# Redesigning a three-helix minibinder against chorismate mutase

One tyrosine stands out on this face of chorismate mutase from Neisseriales: it is the only aromatic side chain in a patch otherwise built from small greasy residues, lysines, aspartates and a few amides. The binder is a 63-residue minibinder that meets the patch with its second and third helices. Structures and binding effects alike were computed, not measured in any experiment.

Target, chorismate mutase (possibly one domain of it): MLSNGYRKLSKILAISLLAITTNTYAAQCNTKSLDSMFNLMAQRNSLMMGVAAYKYIKKSSVYDSKQELTVLQNSLNTADTYQLNADKLMVFVQIQMDLSKQIQAQLIEHWKTLPSDAPDPAITPDISTLRAQIAAIDNKLYEQIATNVGNLKQCSKDTTLRQYTKAMQGIKGIPTDPDYNLVVIAALKNISK

Starting binder: MTEEELRKELEKIEEKIAEKAKNDEEFRKVFEKYKKEFEKAKSVDEKAKVLAFLEALKDFVDQ

Co-folded model of the target and the binder:
Amino acid sequence: MLSNGYRKLSKILAISLLAITTNTYAAQCNTKSLDSMFNLMAQRNSLMMGVAAYKYIKKSSVYDSKQELTVLQNSLNTADTYQLNADKLMVFVQIQMDLSKQIQAQLIEHWKTLPSDAPDPAITPDISTLRAQIAAIDNKLYEQIATNVGNLKQCSKDTTLRQYTKAMQGIKGIPTDPDYNLVVIAALKNISK
Amino acid sequence: MTEEELRKELEKIEEKIAEKAKNDEEFRKVFEKYKKEFEKAKSVDEKAKVLAFLEALKDFVDQ
């Protein structure tokens, strides 16, 4: 009788092979950590409506060189605190300030063209309150960048760009040019290098 | 920075990307777009802003 001995050997061999098939330790992109960071950027960009309203009412330029210098100086201190590459962080901060100015310019141009959409001076937030809120977001954002240094390396360009673009949806005045979005993402990912 | 200094920085960026850009058409297309914007910008401040874009793209190509 040749029947049953070979079946037991087959079961043992099948069990032995199962332990080899896991590849679960491929480097993983954590999109929840990306989204945490991009939600802070979205909050920052949403505050640009109030900043734009202030500048529209005051008839001020979107340029504010003293405020921009303050932001750059704070980012240098933050780079030192979190041991981030200061040159790469400063490039990102300059691009984020350009993004802020593009949002503001778009909104101001819209209100000049359609004054019925213009902000009500009676409910426009005070600029010092807005700048304090922006500074608080920036502190959290730079902490999140530092926390995400490894994750920024692991996440592909396409995944990072997709999550950024998703987080920015619905922000009035936000640039929609995918090449511009690539520049923002490139500057951010370069901090991880 | 003067316009001449900005152009020297652009030349340095172009030197660093020359070999890497040969094999990345997507990067080359986006880089050339912003290089054209650099050339079209009429103020030193606007050229400096576009140069930051080109700097970010320079460091990114190595993926």

The tyrosine is Tyr180 of the target. Beside it lie the target's greasy residues Val91, Ile95, Leu182, Val183, Ala186 and Ala187. Around them sit its acids Asp98, Asp177 and Asp179 and its lysines Lys88, Lys157 and Lys189. In the starting model, binder helix 2 faced the target's acids with Lys33 and Tyr34, while helix 3 laid Phe53, Ala56, Leu57 and Phe60 along the greasy strip. Each round tested one set of swaps on the parent, the best design so far.

1. Round 1 made p.Leu57Arg/p.Asp59Lys/p.Phe60Leu, all on helix 3. The set was predicted to bind far worse than the parent, which stayed in place. In the parent, Leu57 touched the target's Val183, Asp59 formed a salt bridge with its Lys88, and Phe60 covered its Lys157, Ala186 and Lys189. The variant had no reliable modelled pose, so its contacts can't be read. A likely contributor is Lys59, which would set a positive charge against the target's Lys88.

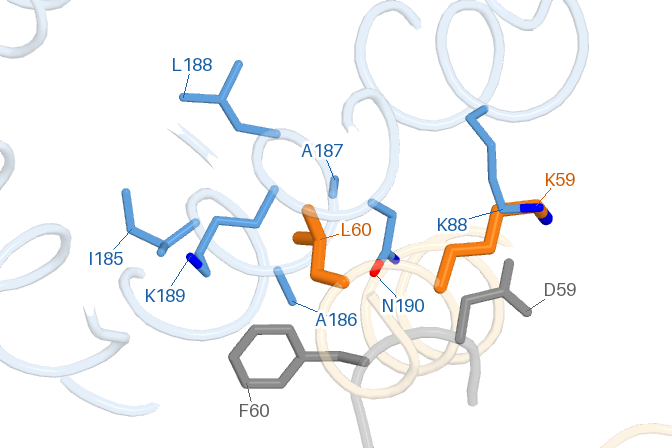
Binder swaps p.Phe60Leu and p.Asp59Lys near target Lys88, Ala186, Lys189 and Asn190, with old side chains gray, new ones orange and target residues blue, the variant being laid onto the earlier design's pose. Throughout, dashed lines are the polar contacts of just the one model drawn; a bond that most other predictions lack is treated as absent in the text.

2. Round 2 paired p.Tyr34Phe on helix 2 with p.Asp59Gln on helix 3. It came out far behind in the prediction, and the parent was kept. The side chain of Tyr34 had hydrogen-bonded to the backbone of the target's Tyr180 while resting against its Val183. Phenylalanine keeps the ring but has no hydroxyl, so loss of that bond may explain part of the drop. Gln59 also gave up the negative charge facing the target's Lys88, and the model could not place the variant with confidence.

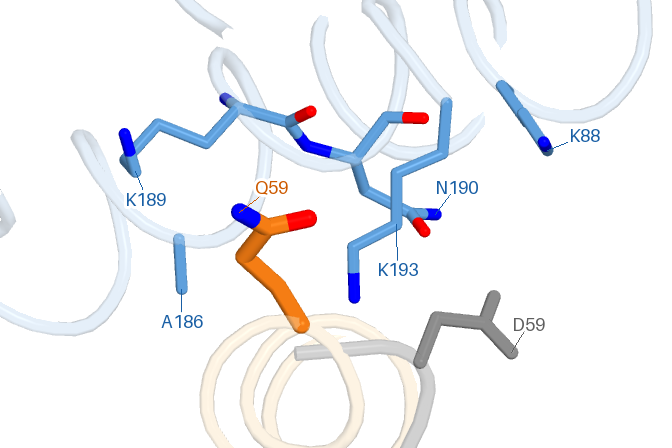
Binder swap p.Asp59Gln, with target Lys88, Ala186, Lys189, Asn190 and Lys193 drawn.

3. Round 3 tried p.Val30Phe/p.Tyr34Ala, both on helix 2. Together they were predicted to be very harmful, so the parent did not change. Val30 had sat against the target's Asp179, one turn before Tyr34. Alanine offers neither the ring nor the hydroxyl of Tyr34, a plausible reason for the loss, though the larger Phe30 may have added to it. No dependable pose came out of the model.

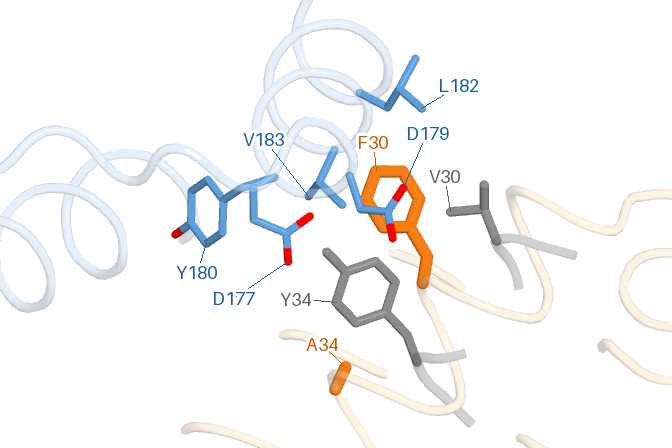
Binder swaps p.Val30Phe and p.Tyr34Ala beside target Asp177, Asp179, Tyr180, Leu182 and Val183.

4. Round 4 made p.Phe53Tyr/p.Phe60Glu on helix 3. The pair was predicted to improve binding and became the new parent. Tyr53 kept the old contacts with the target's Ile95, Asp98, Tyr180 and Val183, and added hydrogen bonds to its Asp98 and Gln102. Glu60 exchanged a greasy surface for a salt bridge with the target's Lys157; an acid facing a lysine probably helped. Binder Glu46 also gained a hydrogen bond to the target's Tyr63. The two swaps were never separated, so neither can claim the gain.

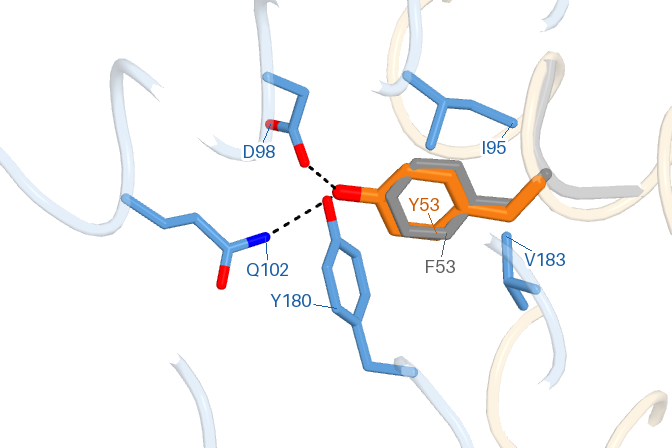
Binder swap p.Phe53Tyr, with target Ile95, Asp98, Gln102, Tyr180 and Val183 drawn.

5. Round 5 combined p.Ala52Met/p.Tyr53Trp/p.Asp59His on helix 3. The trio was predicted to bind far worse, leaving the parent in place. Met52 pressed more firmly on the target's Val91, Gln94 and Ile95, which Ala52 had only grazed. Trp53 kept a hydrogen bond to the target's Asp98 but lost Ile95 and Gln102. His59 bonded to the target's Asn190 but gave up the salt bridge with its Lys88. The bulk of tryptophan and methionine may have strained the fit, but the contacts do not single out a culprit.

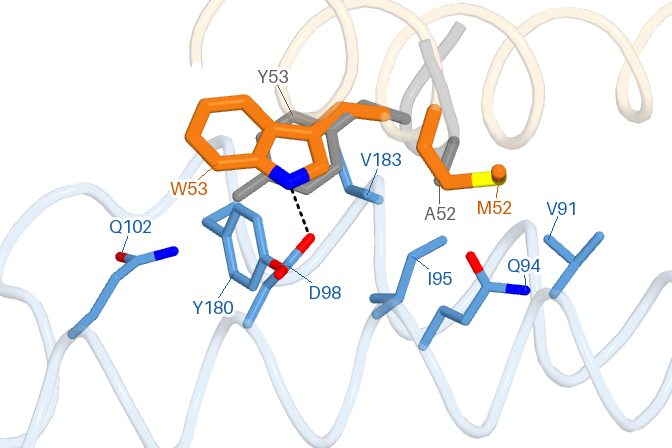
Binder swaps p.Tyr53Trp and p.Ala52Met, with target Val91, Gln94, Ile95, Asp98, Tyr180 and Val183 drawn.

6. Round 6 tested p.Glu46Pro/p.Lys49Arg near the start of helix 3. It was predicted to impair binding severely, and the parent remained. Glu46 had hydrogen-bonded to the target's Tyr63, and Lys49 had paired with its Asp98. Arginine keeps the positive charge, so proline, which fits poorly inside a helix, is the likelier suspect. With no trustworthy pose, that remains an inference.

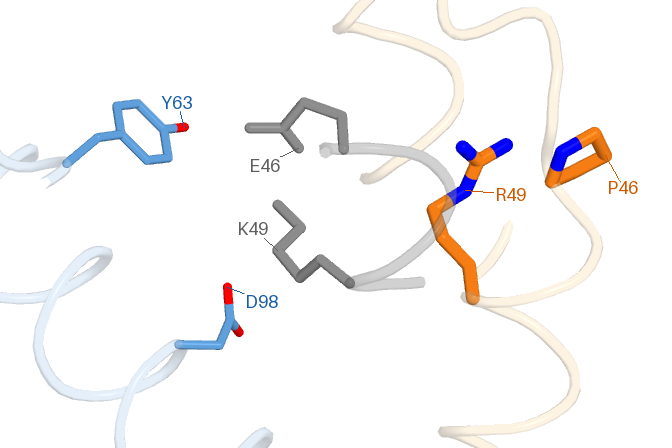
Binder swaps p.Lys49Arg and p.Glu46Pro near target Tyr63 and Asp98, the variant laid onto the earlier design's pose.

7. Round 7 made p.Lys49Phe/p.Leu57Met on helix 3. The result was far behind in the prediction, and the parent carried on. Lys49 had formed a salt bridge with the target's Asp98, and Leu57 had covered its Leu182 and Val183. Phenylalanine has no charge to offer an aspartate, which probably hurt. Methionine is still greasy, but its share can't be judged, since the modelled pose was unreliable.

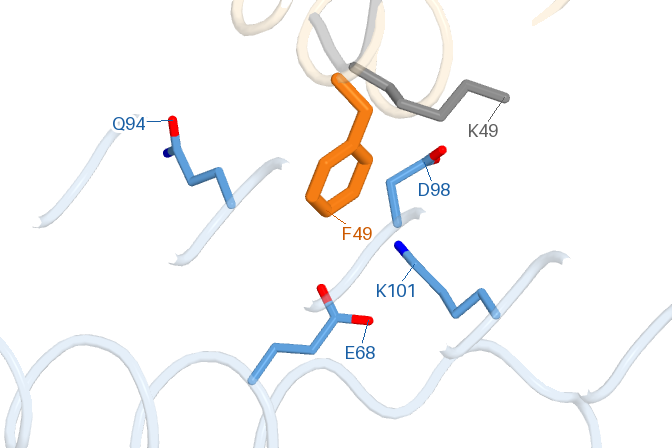
Binder swap p.Lys49Phe, with target Glu68, Gln94, Asp98 and Lys101 drawn.

8. Round 8 joined p.Val30Ala on helix 2 with p.Ala56Met on helix 3 and p.Gln63Thr at the tail. The combination was predicted to be very harmful, so the parent stood. Ala30 still met the target's Asp179 but no longer reached its Leu182, as might be expected of a smaller side chain. Met56 touched the target's Val91, Ala187 and Asn190, yet the backbone hydrogen bond from position 56 to Asn190 was gone. Thr63 still met the target's Lys193. Elsewhere, binder Asp24 gained a salt bridge with the target's Lys157, while Asp59 lost the one with Lys88.

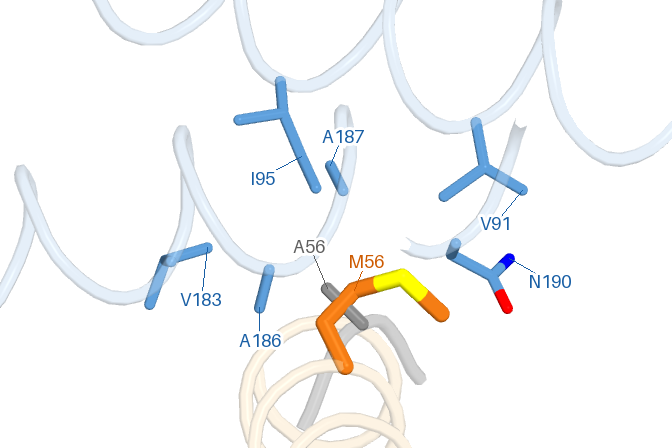
Binder swap p.Ala56Met, with target Val91, Ile95, Val183, Ala186, Ala187 and Asn190 drawn.

9. Round 9 set p.Val30Phe on helix 2 alongside p.Tyr53Trp on helix 3. This pair was predicted to bind far worse than the parent, which was retained. Val30 had fitted against the target's Asp179 and Leu182, and Tyr53 against its Ile95, Asp98, Tyr180 and Val183. Both swaps bring in larger rings, so crowding is a reasonable guess. The lack of a confident pose leaves it unconfirmed.

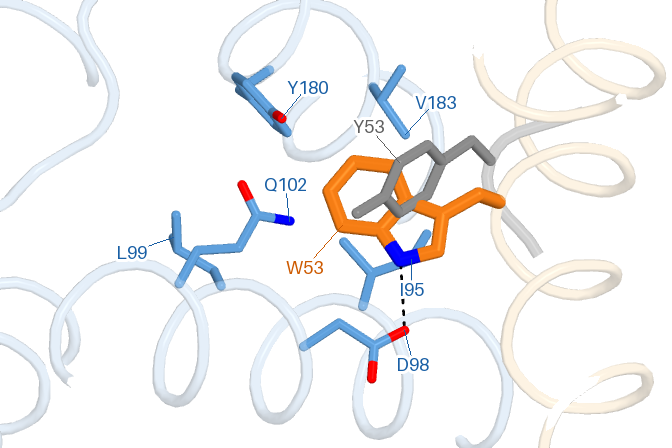
Binder swap p.Tyr53Trp, with target Ile95, Asp98, Leu99, Gln102, Tyr180 and Val183 drawn.

10. Round 10 tried p.Lys33Ile on helix 2 with p.Glu60Met on helix 3. In the prediction it came out far behind, and the parent was unchanged. Lys33 had bridged the target's Asp177 and Asp179, while Glu60 had paired with its Lys157. Both replacements are uncharged, so losing these opposite-charge pairs likely mattered. The variant's own contacts could not be modelled reliably.

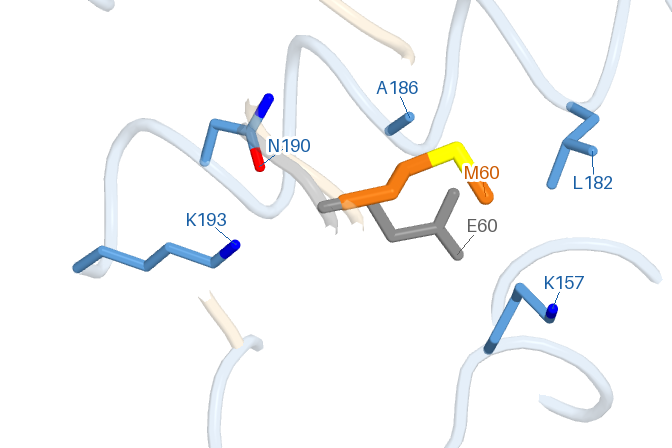
Binder swap p.Glu60Met near target Lys157, Leu182, Ala186, Asn190 and Lys193, the variant laid onto the earlier design's pose.

11. Round 11 made p.Lys33Asn on helix 2 and p.Glu55Met on helix 3. Binding was again predicted to be far worse, and the parent held. Asparagine is polar but carries no charge, so it can't replace the salt bridges from Lys33 to the target's Asp177 and Asp179, a probable cause. Glu55 had made only light contact with the target's Val91. Again the pose was too uncertain to interpret.

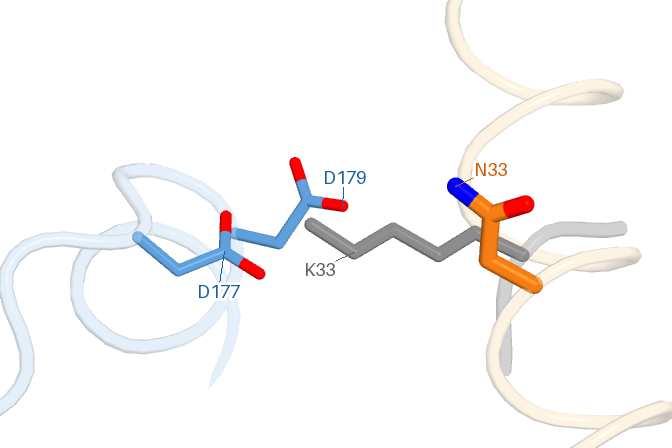
Binder swap p.Lys33Asn, with target Asp177 and Asp179 drawn.

12. Round 12 combined p.Tyr34Arg on helix 2 with p.Lys49Arg on helix 3. The pair was predicted to impair binding severely, and the parent stayed. The binder settled in a different pose, in which Arg34 held no lasting contact with the target. Arg49 kept the salt bridge with the target's Asp98 and also lay against its Tyr180 and Val183. Losing the ring and hydroxyl of Tyr34 is the more plausible cause.

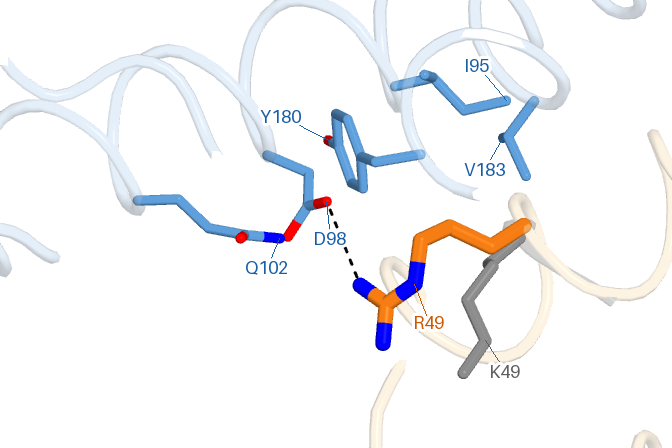
Binder swap p.Lys49Arg near target Ile95, Asp98, Gln102, Tyr180 and Val183, the old binder laid onto the new pose.

13. Round 13 made p.Phe27Ile/p.Lys29Arg on helix 2. The pair was predicted to be helpful and became the new parent. Neither original residue had held a steady contact. Ile27 now brushed the target's Lys157 and Leu182, and Arg29 formed a salt bridge with its Asp179. Binder Asp24 and Glu26 also paired with the target's Lys157, and these added opposite charges may account for some of the gain. Against that, Glu26 came near the target's Asp158, a like charge, and Tyr53 lost its Ile95. The swaps were not tested apart.

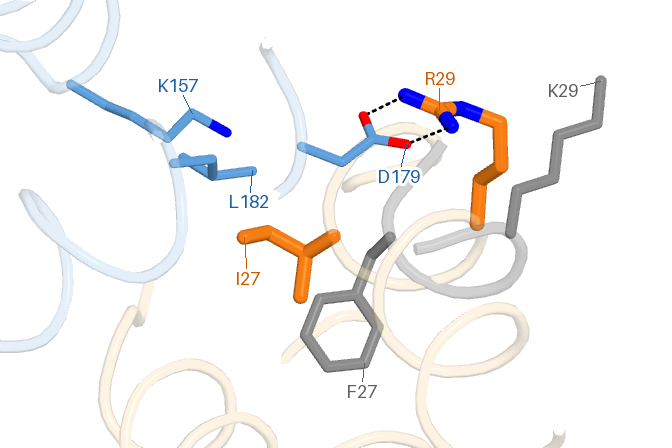
Binder swaps p.Phe27Ile and p.Lys29Arg, with target Lys157, Asp179 and Leu182 drawn.

14. Round 14 tested p.Ala56Ile/p.Asp59Glu on helix 3. It was predicted to bind far worse, and the parent was kept. Ile56 touched the target's Val91, Ile95, Val183, Ala186 and Ala187, more greasy surface than Ala56 had reached, but the backbone hydrogen bond to its Asn190 disappeared. Glu59 kept the negative charge yet lost the salt bridge with the target's Lys88. Extra bulk at position 56 may have cost more than it gained, though the contacts alone don't settle it.

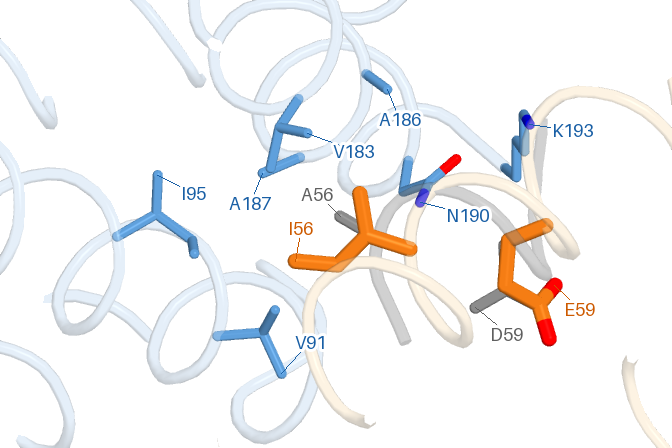
Binder swaps p.Ala56Ile and p.Asp59Glu, with target Val91, Ile95, Val183, Ala186, Ala187 and Asn190 drawn.

15. Round 15 combined p.Ala52Thr/p.Asp59Asn/p.Glu60Asp on helix 3. The trio came out ahead in the prediction and became the new parent. Thr52 rested against the target's Gln94 and Ile95, perhaps because it adds a little reach without much bulk. Asn59 lay against the target's Lys88 in place of the salt bridge. Asp60 met the target's Ala186 and Lys189, giving up Glu60's salt bridge with its Lys193. The backbones of residues 59 and 60 both hydrogen-bonded to the target's Asn190, while that of Ala56 no longer did. Credit belongs to the set, not to any one swap.

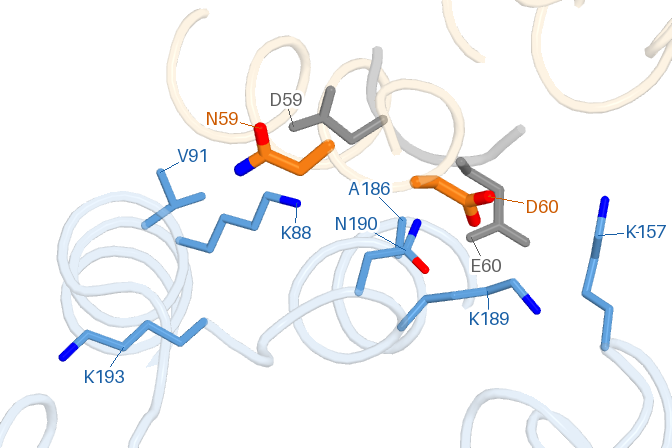
Binder swaps p.Glu60Asp and p.Asp59Asn, with target Lys88, Lys157, Ala186, Lys189, Asn190 and Lys193 drawn.

16. Round 16 made p.Glu26Trp/p.Lys33His on helix 2. The prediction was very harmful, so the parent persisted. Glu26 had rested against the target's Leu182, and Lys33 had bridged its Asp177 and Asp179. Histidine is mostly uncharged at neutral pH, making it a weaker partner for two aspartates, which may explain part of the loss. The large Trp26 could have contributed too, but no reliable pose shows how.

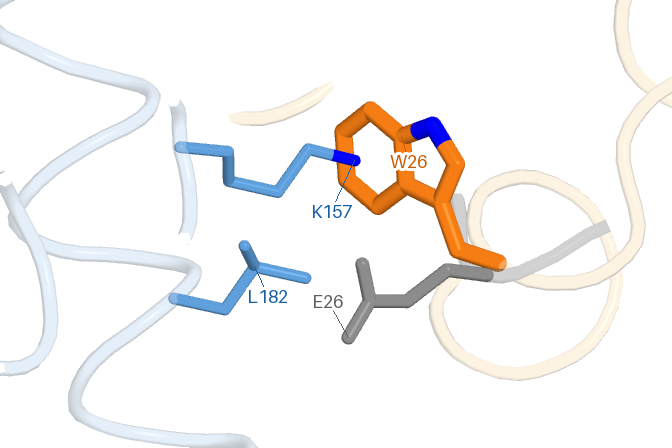
Binder swap p.Glu26Trp near target Lys157 and Leu182, the variant laid onto the earlier design's pose.

17. Round 17 combined p.Arg29Lys on helix 2 with p.Lys49Arg/p.Tyr53Phe on helix 3. The trio was predicted to be harmless, with binding about equal to the parent's, and the parent was not replaced. Lys29 lost the salt bridge with the target's Asp179, while Arg49 formed one with its Asp98. Phe53 kept the target's Ile95, Tyr180 and Val183 and also touched Asp98. Each swap preserved the charge or aromatic character of its position, which probably explains the small effect.

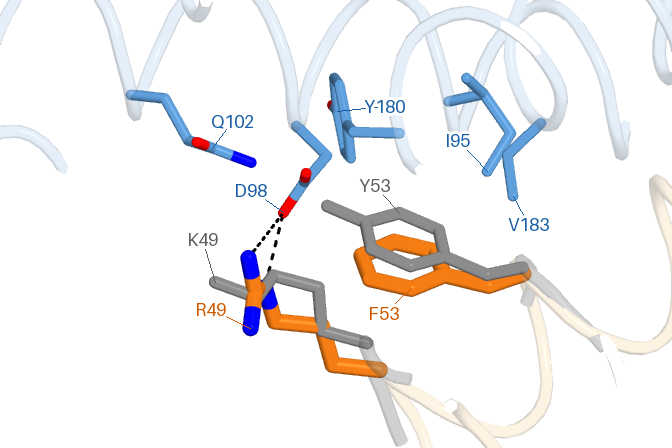
Binder swaps p.Tyr53Phe and p.Lys49Arg, with target Ile95, Asp98, Gln102, Tyr180 and Val183 drawn.

The overall best was therefore the Round 15 design, predicted to bind far better than the starting binder.

Final binder: MTEEELRKELEKIEEKIAEKAKNDEEIRRVFEKYKKEFEKAKSVDEKAKVLTYLEALKNDVDQ

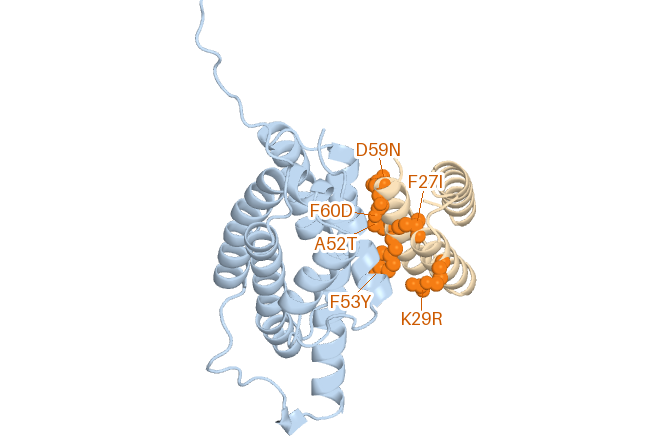
The whole final complex, with the target pale blue, the binder pale orange and side chains that differ from the start shown as orange spheres.

What does this target want from a binder? On helix 2, the predictions favor a lysine at position 33, facing the target's Asp177 and Asp179, and a tyrosine at 34, offering both ring and hydroxyl beside its Tyr180 and Val183. Every replacement tried at either position fell far behind, though always with a partner swap. Valine at 30 seems to suit the space by the target's Asp179 and Leu182: sets with a smaller or a larger residue there both lost.

On helix 3, position 53 favors a tyrosine or phenylalanine against the target's Ile95, Tyr180 and Val183, while both sets with tryptophan did badly. Position 49 needs a positive charge near the target's Asp98, and arginine appears as acceptable as lysine. Positions 56 and 57 favor the original alanine and leucine along the greasy strip, and threonine at 52 belonged to the best set. At 60, a short acid near the target's lysines is favored over a greasy side chain. At 59, asparagine was the only replacement found in an improved set, so a salt bridge with the target's Lys88 does not look essential.

The things to avoid are uncharged residues opposite the target's aspartates, extra bulk at 30, 53 or 56, and proline within helix 3. Since nearly all these swaps were tested in company, each lesson is a computed tendency to check one swap at a time.